# Fitting a helical minibinder to the glycine cleavage system H protein

A phenylalanine on a strand of the bacterial glycine cleavage system H protein marked the site studied here, with valines nearby and acidic side chains around it. The binder was a 64-residue miniprotein that met this target with two helices. Every complex described was a computed model, and every outcome a prediction drawn from such models rather than a measurement.

Target sequence: MSITEKILCSKSHEFLLDNGDNTFTIGLTDYAVEQLGDIVFLELPEVDTEYKKGETFATIESVKAASEIYMPISGKIIEINEEAVDSPEILNEDSYEKGWLVKIEATGDAANEQNDLLEYEDYKEELE

Starting binder: PSREELERIERELWDRFYALRDILAIVRKAGAAKDPELGRIYEELKRRIRAVIGMIATVVDMLQ

The two are predicted to dock like this:
């Protein structure tokens, strides 16, 4: 089962993967990374920082553009991808397994907060 | 400026970018999150990296 069959996607192009233990993995979709181009800089938050759904938790930069990255659900940061901070180009190689950004523990009503997120195939249909 | 001159400038800017990024990673692994002086160095390195990225963006635009 591919990773894209397991994720939900926001309209701002973040993916959410349910890890099955009340934790979630968050990153950018392959579409978002493609639109940005070659990633040269990534700033991630400190572990234990809490964010509400919709808050900016990270920033990402290519030569072409810079973007804020928004929390798809409310949560506390429990892990960051330090390899991605040190070598952001890995997002261009694989935005999912290698290029995930943070892992969180949900702090709000996670089931309700996921209601406006789309499965990957539905998300792709809305991109045009 | 000639295309050759702009390409040379871009190469030098990328060399600078990677050198700064290497130093940034070293400072982070040495404990920038916990040591205030390393933290100050880390923040300054980030500013310099972003400045170099901006210069690269300008040169890339001139090459289009």

On the binder's first helix, W14 lay against target V40 and V63, and F17 against V40. Binder R21 rested on target P88 and formed a salt bridge with E89, while binder R28 paired with target E82 and D86, and binder K29 with D86.

On the second helix, K46, I49 and R50 gathered around target F41. Binder I53 met target V40 and E61, and binder I56 met target V63. Binder K46 and R50 both paired with target E43, and R50 also with E61, while the binder's own E43 lay near the like charge of target E43.

Each variant was made by editing the best design so far, initially this starting binder.

## The valines and the acidic rim

Variant 1 changed W to F at position 14, G to R at position 39 and A to R at position 57, and it scored below the starting design. The smaller ring at 14 kept target V63 but lost V40, and binder I56 also slipped off V63. Binder R39 gained a salt bridge to target E46. Binder R57, replacing an alanine that had only grazed V63, paired with target E61 and hydrogen-bonded to the backbone of S62 and A65. The lost hydrophobic packing may have outweighed these polar gains.

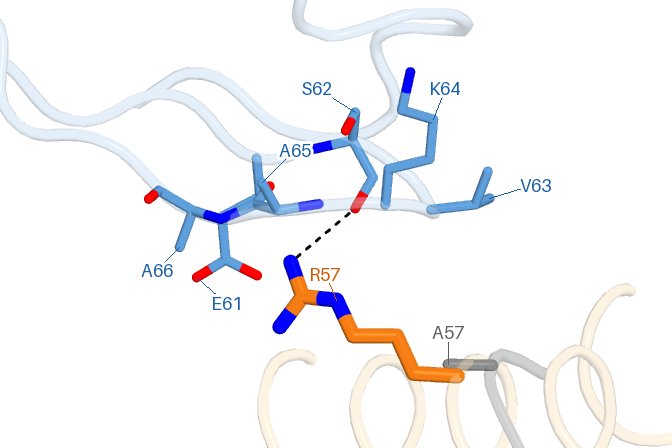
A to R at position 57, with the old side chain gray, the new one orange and target residues E61 through A66 blue. In every panel, a dashed line is a polar contact in that particular model; the description keeps to bonds found in a majority of the models.

Variant 2, with F to W at position 17 and I to L at position 53, was strongly disfavored by the calculation. Both original residues had touched target V40, and I53 also E61. The variant could not be placed reliably, so its contacts were unknown. A larger ring and a differently branched chain may have fitted poorly around the same valine.

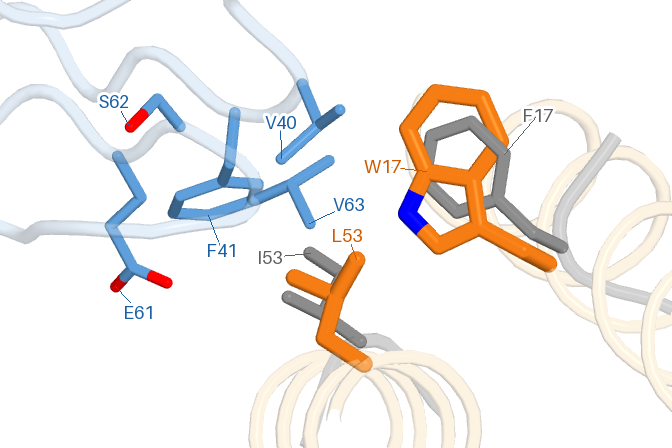
I to L at position 53 and F to W at position 17, near target V40, F41 and E61.

Variant 3 combined A to R at position 25 with R to Y at position 28 and was predicted to weaken binding greatly. Binder A25 had scarcely reached target D86, whereas R28 had paired with both E82 and D86. No dependable arrangement emerged, but tyrosine lacks the charge those salt bridges required, a plausible cost on this acidic rim.

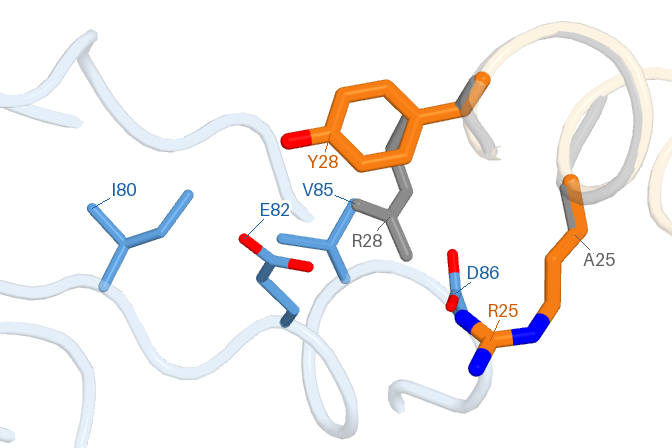
R to Y at position 28 and A to R at position 25, overlaid on the earlier pose near target E82, V85 and D86.

Variant 4 carried L to P at position 24, I to V at position 49 and I to T at position 56. It scored far below the starting design, and its placement was uncertain. Binder L24 had only brushed target F41, but proline lacks a backbone amide hydrogen and could have distorted the first helix. The other edits reduced the hydrophobic surface that had covered target F41 and V63.

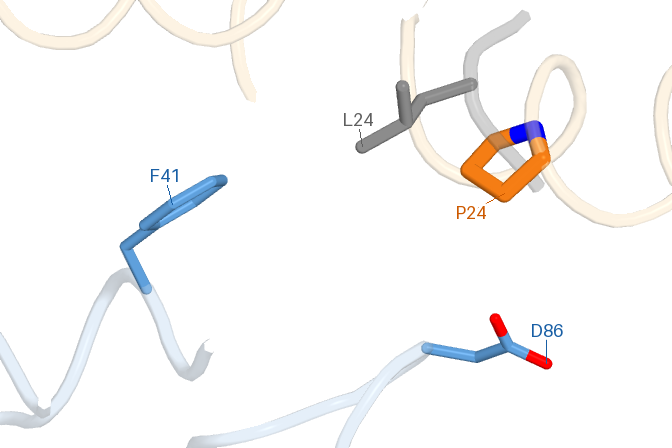
L to P at position 24, overlaid on the earlier pose beside target F41 and D86.

In variant 5, F to W at position 17, R to K at position 21 and I to W at position 49 were together predicted to be very harmful. The model gave no trustworthy new contacts. Bulky indoles may have crowded target V40 and F41, where binder F17 and I49 had sat, and lysine may have reproduced arginine's fit to target P88 and E89 poorly.

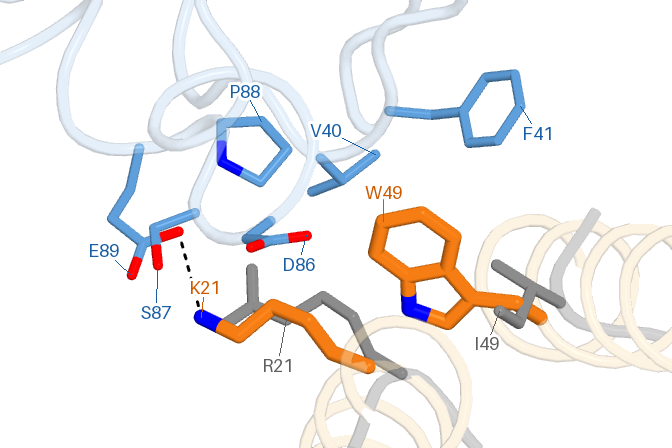
R to K at position 21 and I to W at position 49, with target V40, F41, P88 and E89.

Variant 6 changed K to R at position 29 and A to S at position 57, and it scored about level with the starting design. Binder R29 preserved the salt bridge to target D86, and S57, like alanine, hardly reached V63. Binder A25 and R28 gained packing against target D86 and V85, respectively, without evident benefit. With charge and size largely conserved, the edits appeared harmless, but they were not carried forward.

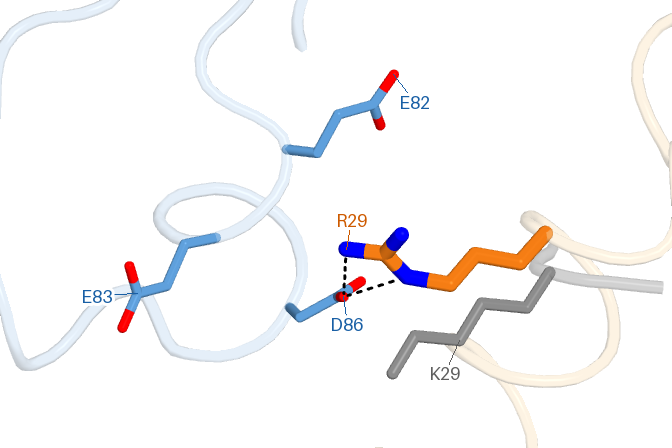
K to R at position 29, near target E82, E83 and D86.

## Target F41 and the strand glutamates

The calculation disfavored variant 7, which changed L to M at position 24 and R to G at position 50. Binder L24 had been marginal to the interface, but R50 had lain on target F41 and paired with E43 and E61. Glycine offers neither packing nor charge and tends to destabilize helices. That was a likely cost, although the variant's docking remained unresolved.

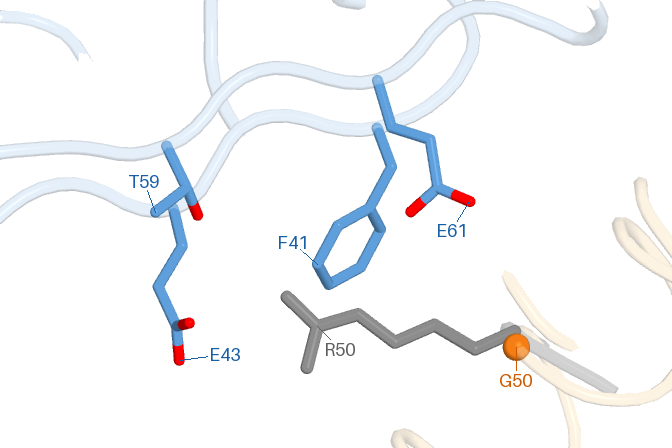
R to G at position 50, with target F41, E43, T59 and E61.

Variant 8, with R to N at position 28 and R to W at position 50, scored far below the starting design. No convincing complex was found. Neutral residues had replaced the partners of target E82 and D86 on one side and E43 and E61 on the other, suggesting a loss of charge complementarity along both binder helices.

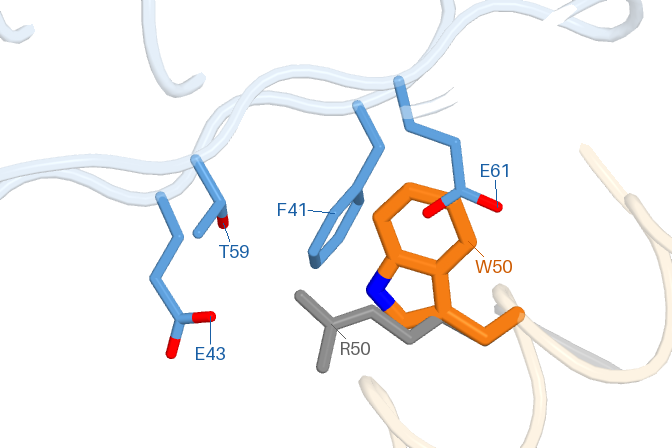
R to W at position 50, superimposed on the earlier pose near target F41, E43 and E61.

Variant 9 changed F to N at position 17, R to K at position 21 and R to W at position 50, and it was predicted to weaken binding. It too lacked a reliable placement. Polar asparagine may have covered target V40 poorly, lysine shortened the reach toward E89, and tryptophan could not replace the salt bridges to E43 and E61.

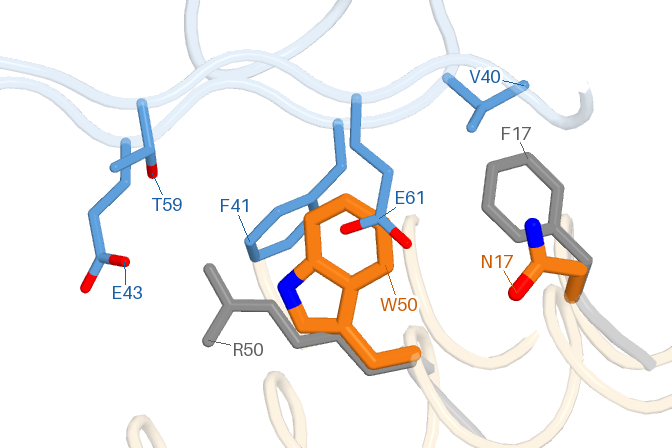
R to W at position 50 and F to N at position 17, overlaid on the earlier pose with target V40, F41, E43 and E61.

Variant 10 changed R to H at position 50 and A to R at position 57, and it scored above the starting design. Binder H50 stayed against target F41 and hydrogen-bonded to E61, giving up the arginine's salt bridges. Binder R57 reached where alanine could not, pairing with target E61, lying against V63 and hydrogen-bonding to the backbone of S62 and V63. It may thus have taken over the neutralization of E61, although variant 1 showed that R57 did not guarantee a gain. With both edits kept, this became the best design so far.

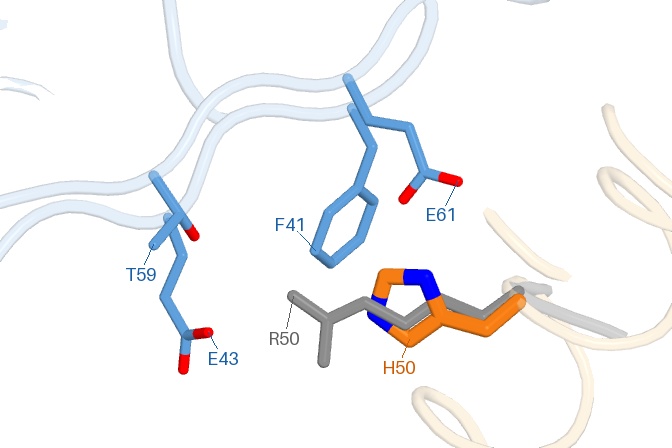
R to H at position 50, beside target F41, E43, T59 and E61.

Variant 11 introduced R to D at position 21, A to L at position 33 and K to R at position 46. The calculation strongly disfavored it relative to variant 10 and left its orientation in doubt. Aspartate put a negative charge where binder R21 had paired with target E89, making repulsion a reasonable suspect. The edits to binder K46, formerly against target F41 and E43, and to loop residue A33, at the fringe of target E46, could also have contributed.

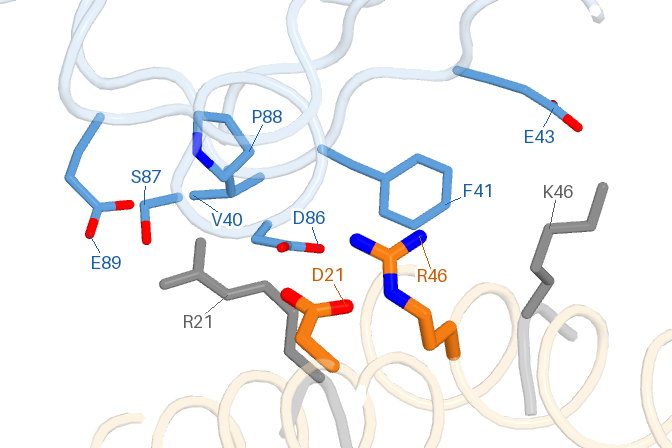
R to D at position 21 and K to R at position 46, overlaid on the earlier pose with target F41, E43, P88 and E89.

Variant 12 carried I to Y at position 49, I to V at position 53 and R to P at position 57, and it was predicted to weaken binding sharply. Its contacts could not be established. Proline removed the side chain that had engaged target E61 through V63 and may have bent the second helix, while the other edits reshaped the surface facing target F41 and V40.

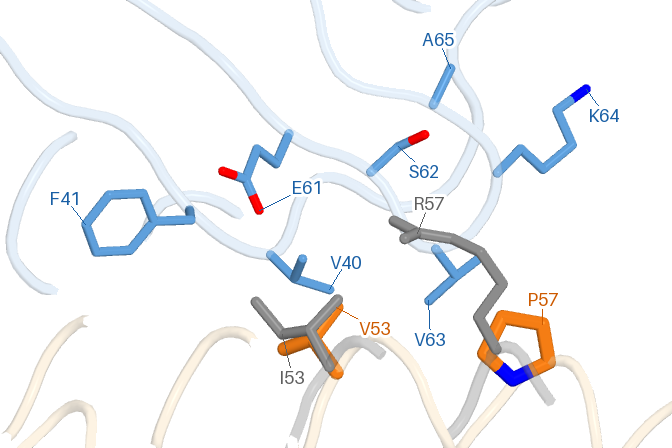
R to P at position 57 and I to V at position 53, near target V40, E61, S62 and V63.

## The first helix across target V40 and D86

Variant 13 changed F to L at position 17, A to K at position 25 and H to R at position 50, and the calculation favored it over variant 10. Binder L17 still covered target V40. Binder K25 lay against target D86, which alanine had only skimmed, although binder K29 lost its salt bridge there. The restored R50 kept target F41 and again paired with E43 and E61, and binder V60 came against V63. Having R50 and R57 together may have suited these glutamates, but no edit was isolated. All three passed into the new best design so far.

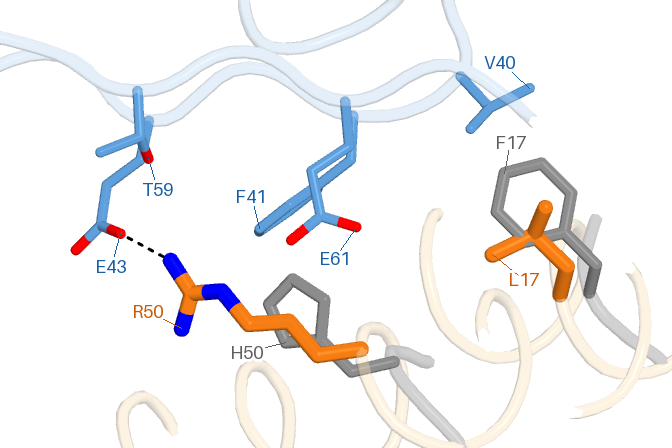
H to R at position 50 and F to L at position 17, with target V40, F41, E43 and E61.

Variant 14, with L to I at position 17, L to Q at position 24 and I to P at position 56, scored far below variant 13. The replaced residues had covered target V40, F41 and V63, respectively, and no credible docking was obtained without them. A polar amide beside F41 and a proline within the second helix were both plausible liabilities.

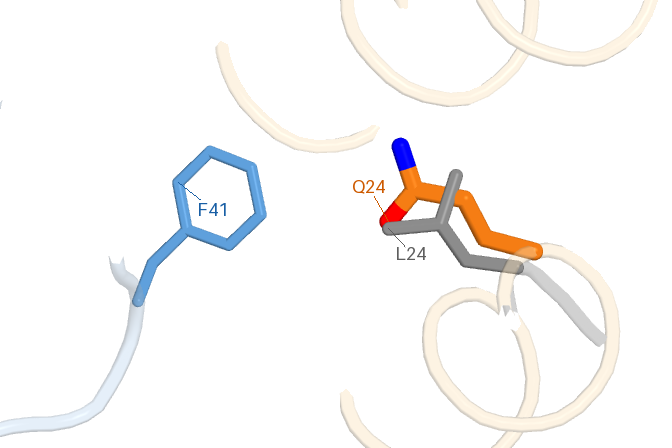
L to Q at position 24, superimposed on the earlier pose beside target F41.

In variant 15, R to V at position 21, K to R at position 25 and V to I at position 60 were predicted to be very harmful. Binder R21 had hydrogen-bonded to the backbone of target V40 and D86 while engaging P88 and E89, whereas valine merely grazed V40. Binder R25 added a backbone hydrogen bond to target D86, but I60 made no lasting contact. Despite some new packing elsewhere, binder W14 lost target V40 and R50 lost its salt bridge to target E43. Removing the long arginine may have unsettled the wider interface.

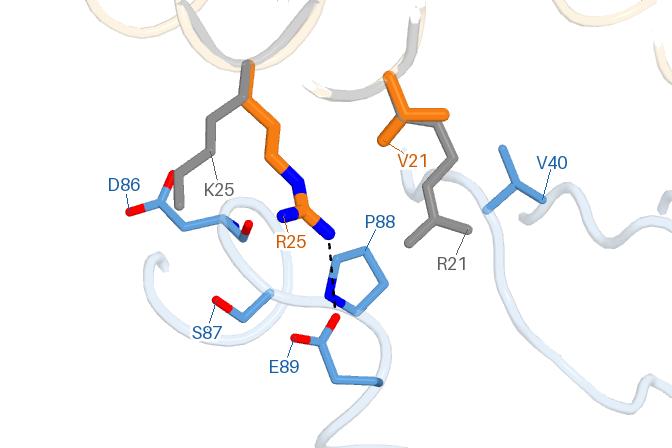
R to V at position 21 and K to R at position 25, with the old binder overlaid on the new pose near target V40, D86, P88 and E89.

Variant 16 changed L to F at position 17, K to S at position 25 and R to E at position 48, and it was strongly disfavored by the calculation. Binder F17 kept target V40, S25 hydrogen-bonded to D86, and neither residue at 48 steadily touched the target. Binder K29 regained its salt bridge, but R21 lost its bond to the target V40 backbone, and the E43 residues of both chains drew close. These shifts did not readily explain so large a drop. The binder's more negative charge may have suited the acidic target poorly.

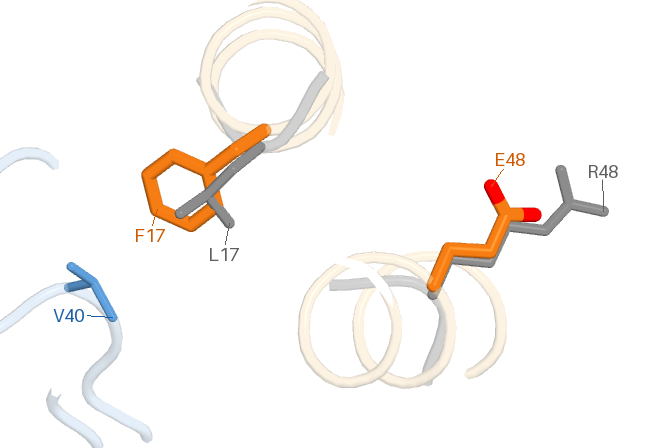
L to F at position 17 and R to E at position 48, shown with target V40.

## The second helix from target E43 to the V63 loop

Variant 17 combined W to F at position 14, K to Y at position 46 and V to R at position 60, and it scored below variant 13. All three positions kept their packing partners, but binder Y46 offered target E43 a hydrogen bond in place of a salt bridge. Binder R50 also lost its pairing with that glutamate, and target V63 lost packing from I56 and a backbone bond from R57. New salt bridges from binder K25 and K29 to target D86 apparently did not compensate.

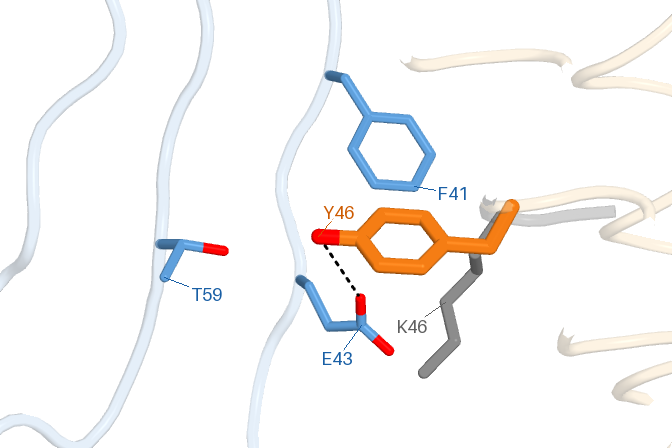
K to Y at position 46, beside target F41, E43 and T59.

Variant 18 changed I to M at position 23, A to S at position 33 and V to I at position 60, and it was predicted to strengthen binding over variant 13. Binder position 23 still made no persistent contact, and position 33 still only skimmed target E46. Binder I60 kept target V63 as I56 lost it, and R57 shifted a backbone hydrogen bond from target V63 to A65. The larger isoleucine may have fitted the loop better in this setting, but it had made no lasting contact in variant 15, and the contacts left the gain largely unexplained. All three edits were kept in the best design so far.

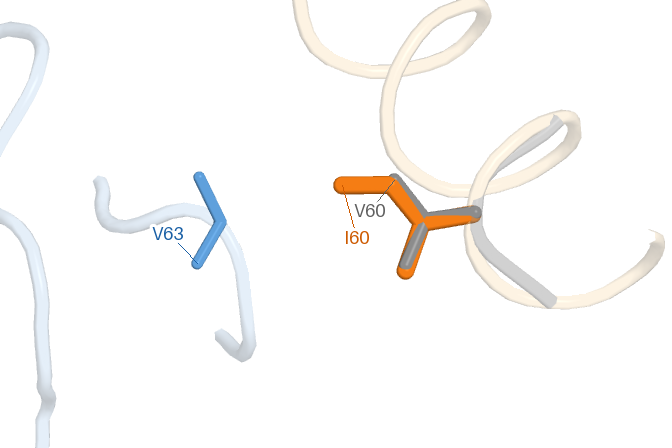
V to I at position 60, beside target V63.

Variant 19, with L to K at position 24, K to T at position 25 and R to Y at position 57, was disfavored by the calculation relative to variant 18. Binder K24 left target F41 and only brushed V85, while T25 stayed against D86. Binder Y57 lay on target V63 and K64 without arginine's salt bridge or backbone bonds. Binder R21 also lost target P88 and its bond to V40. Losses on both helices probably contributed.

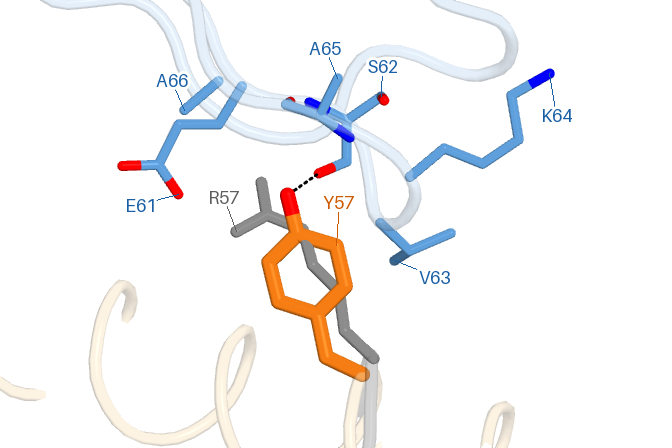
R to Y at position 57, with target residues E61 through A66.

## The whole interface

Variant 18 was the best design overall and scored far above the start. It retained F to L at position 17, I to M at position 23, A to K at position 25, A to S at position 33, A to R at position 57 and V to I at position 60.

Final binder: PSREELERIERELWDRLYALRDMLKIVRKAGASKDPELGRIYEELKRRIRAVIGMIRTVIDMLQ

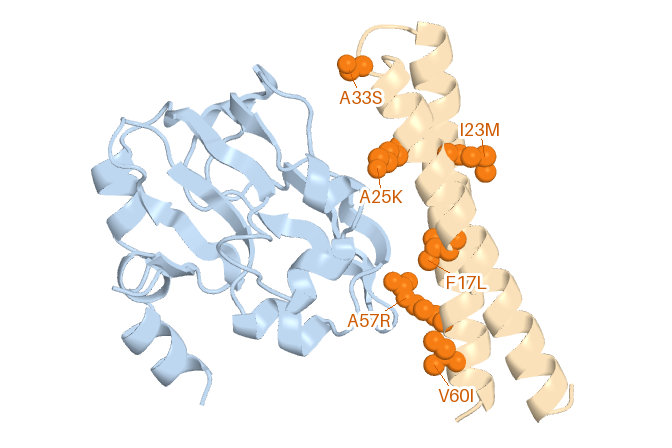
The final complex, with the target pale blue, the binder pale orange and side chains that differ from the start as orange spheres.

The predictions favored a hydrophobic center bordered by long, positively charged side chains, although grouped edits left individual contributions uncertain. In the center, binder W14 spanned target V40 and V63, the aliphatic L24, I49 and I53 surrounded target F41, and I60 covered V63.

Around it, the favored binder placed R21 against target P88 and E89 and the backbone of V40 and D86, with K25 on target D86 and R28 between E82 and D86. Binder K46 and R50 combined packing on target F41 with salt bridges to the strand glutamates, though histidine at 50 was tolerated alongside R57. Binder R57 joined target E61 to the backbone around the V63 loop.

The predictions went against variants that put proline in either helix, reduced W14 to phenylalanine, placed polar residues at 17 or 24, or introduced bulkier aromatics at 17, 49 or 50. They likewise disfavored variants that replaced R21, R28 or R57, or brought new acidic side chains to this already acidic target.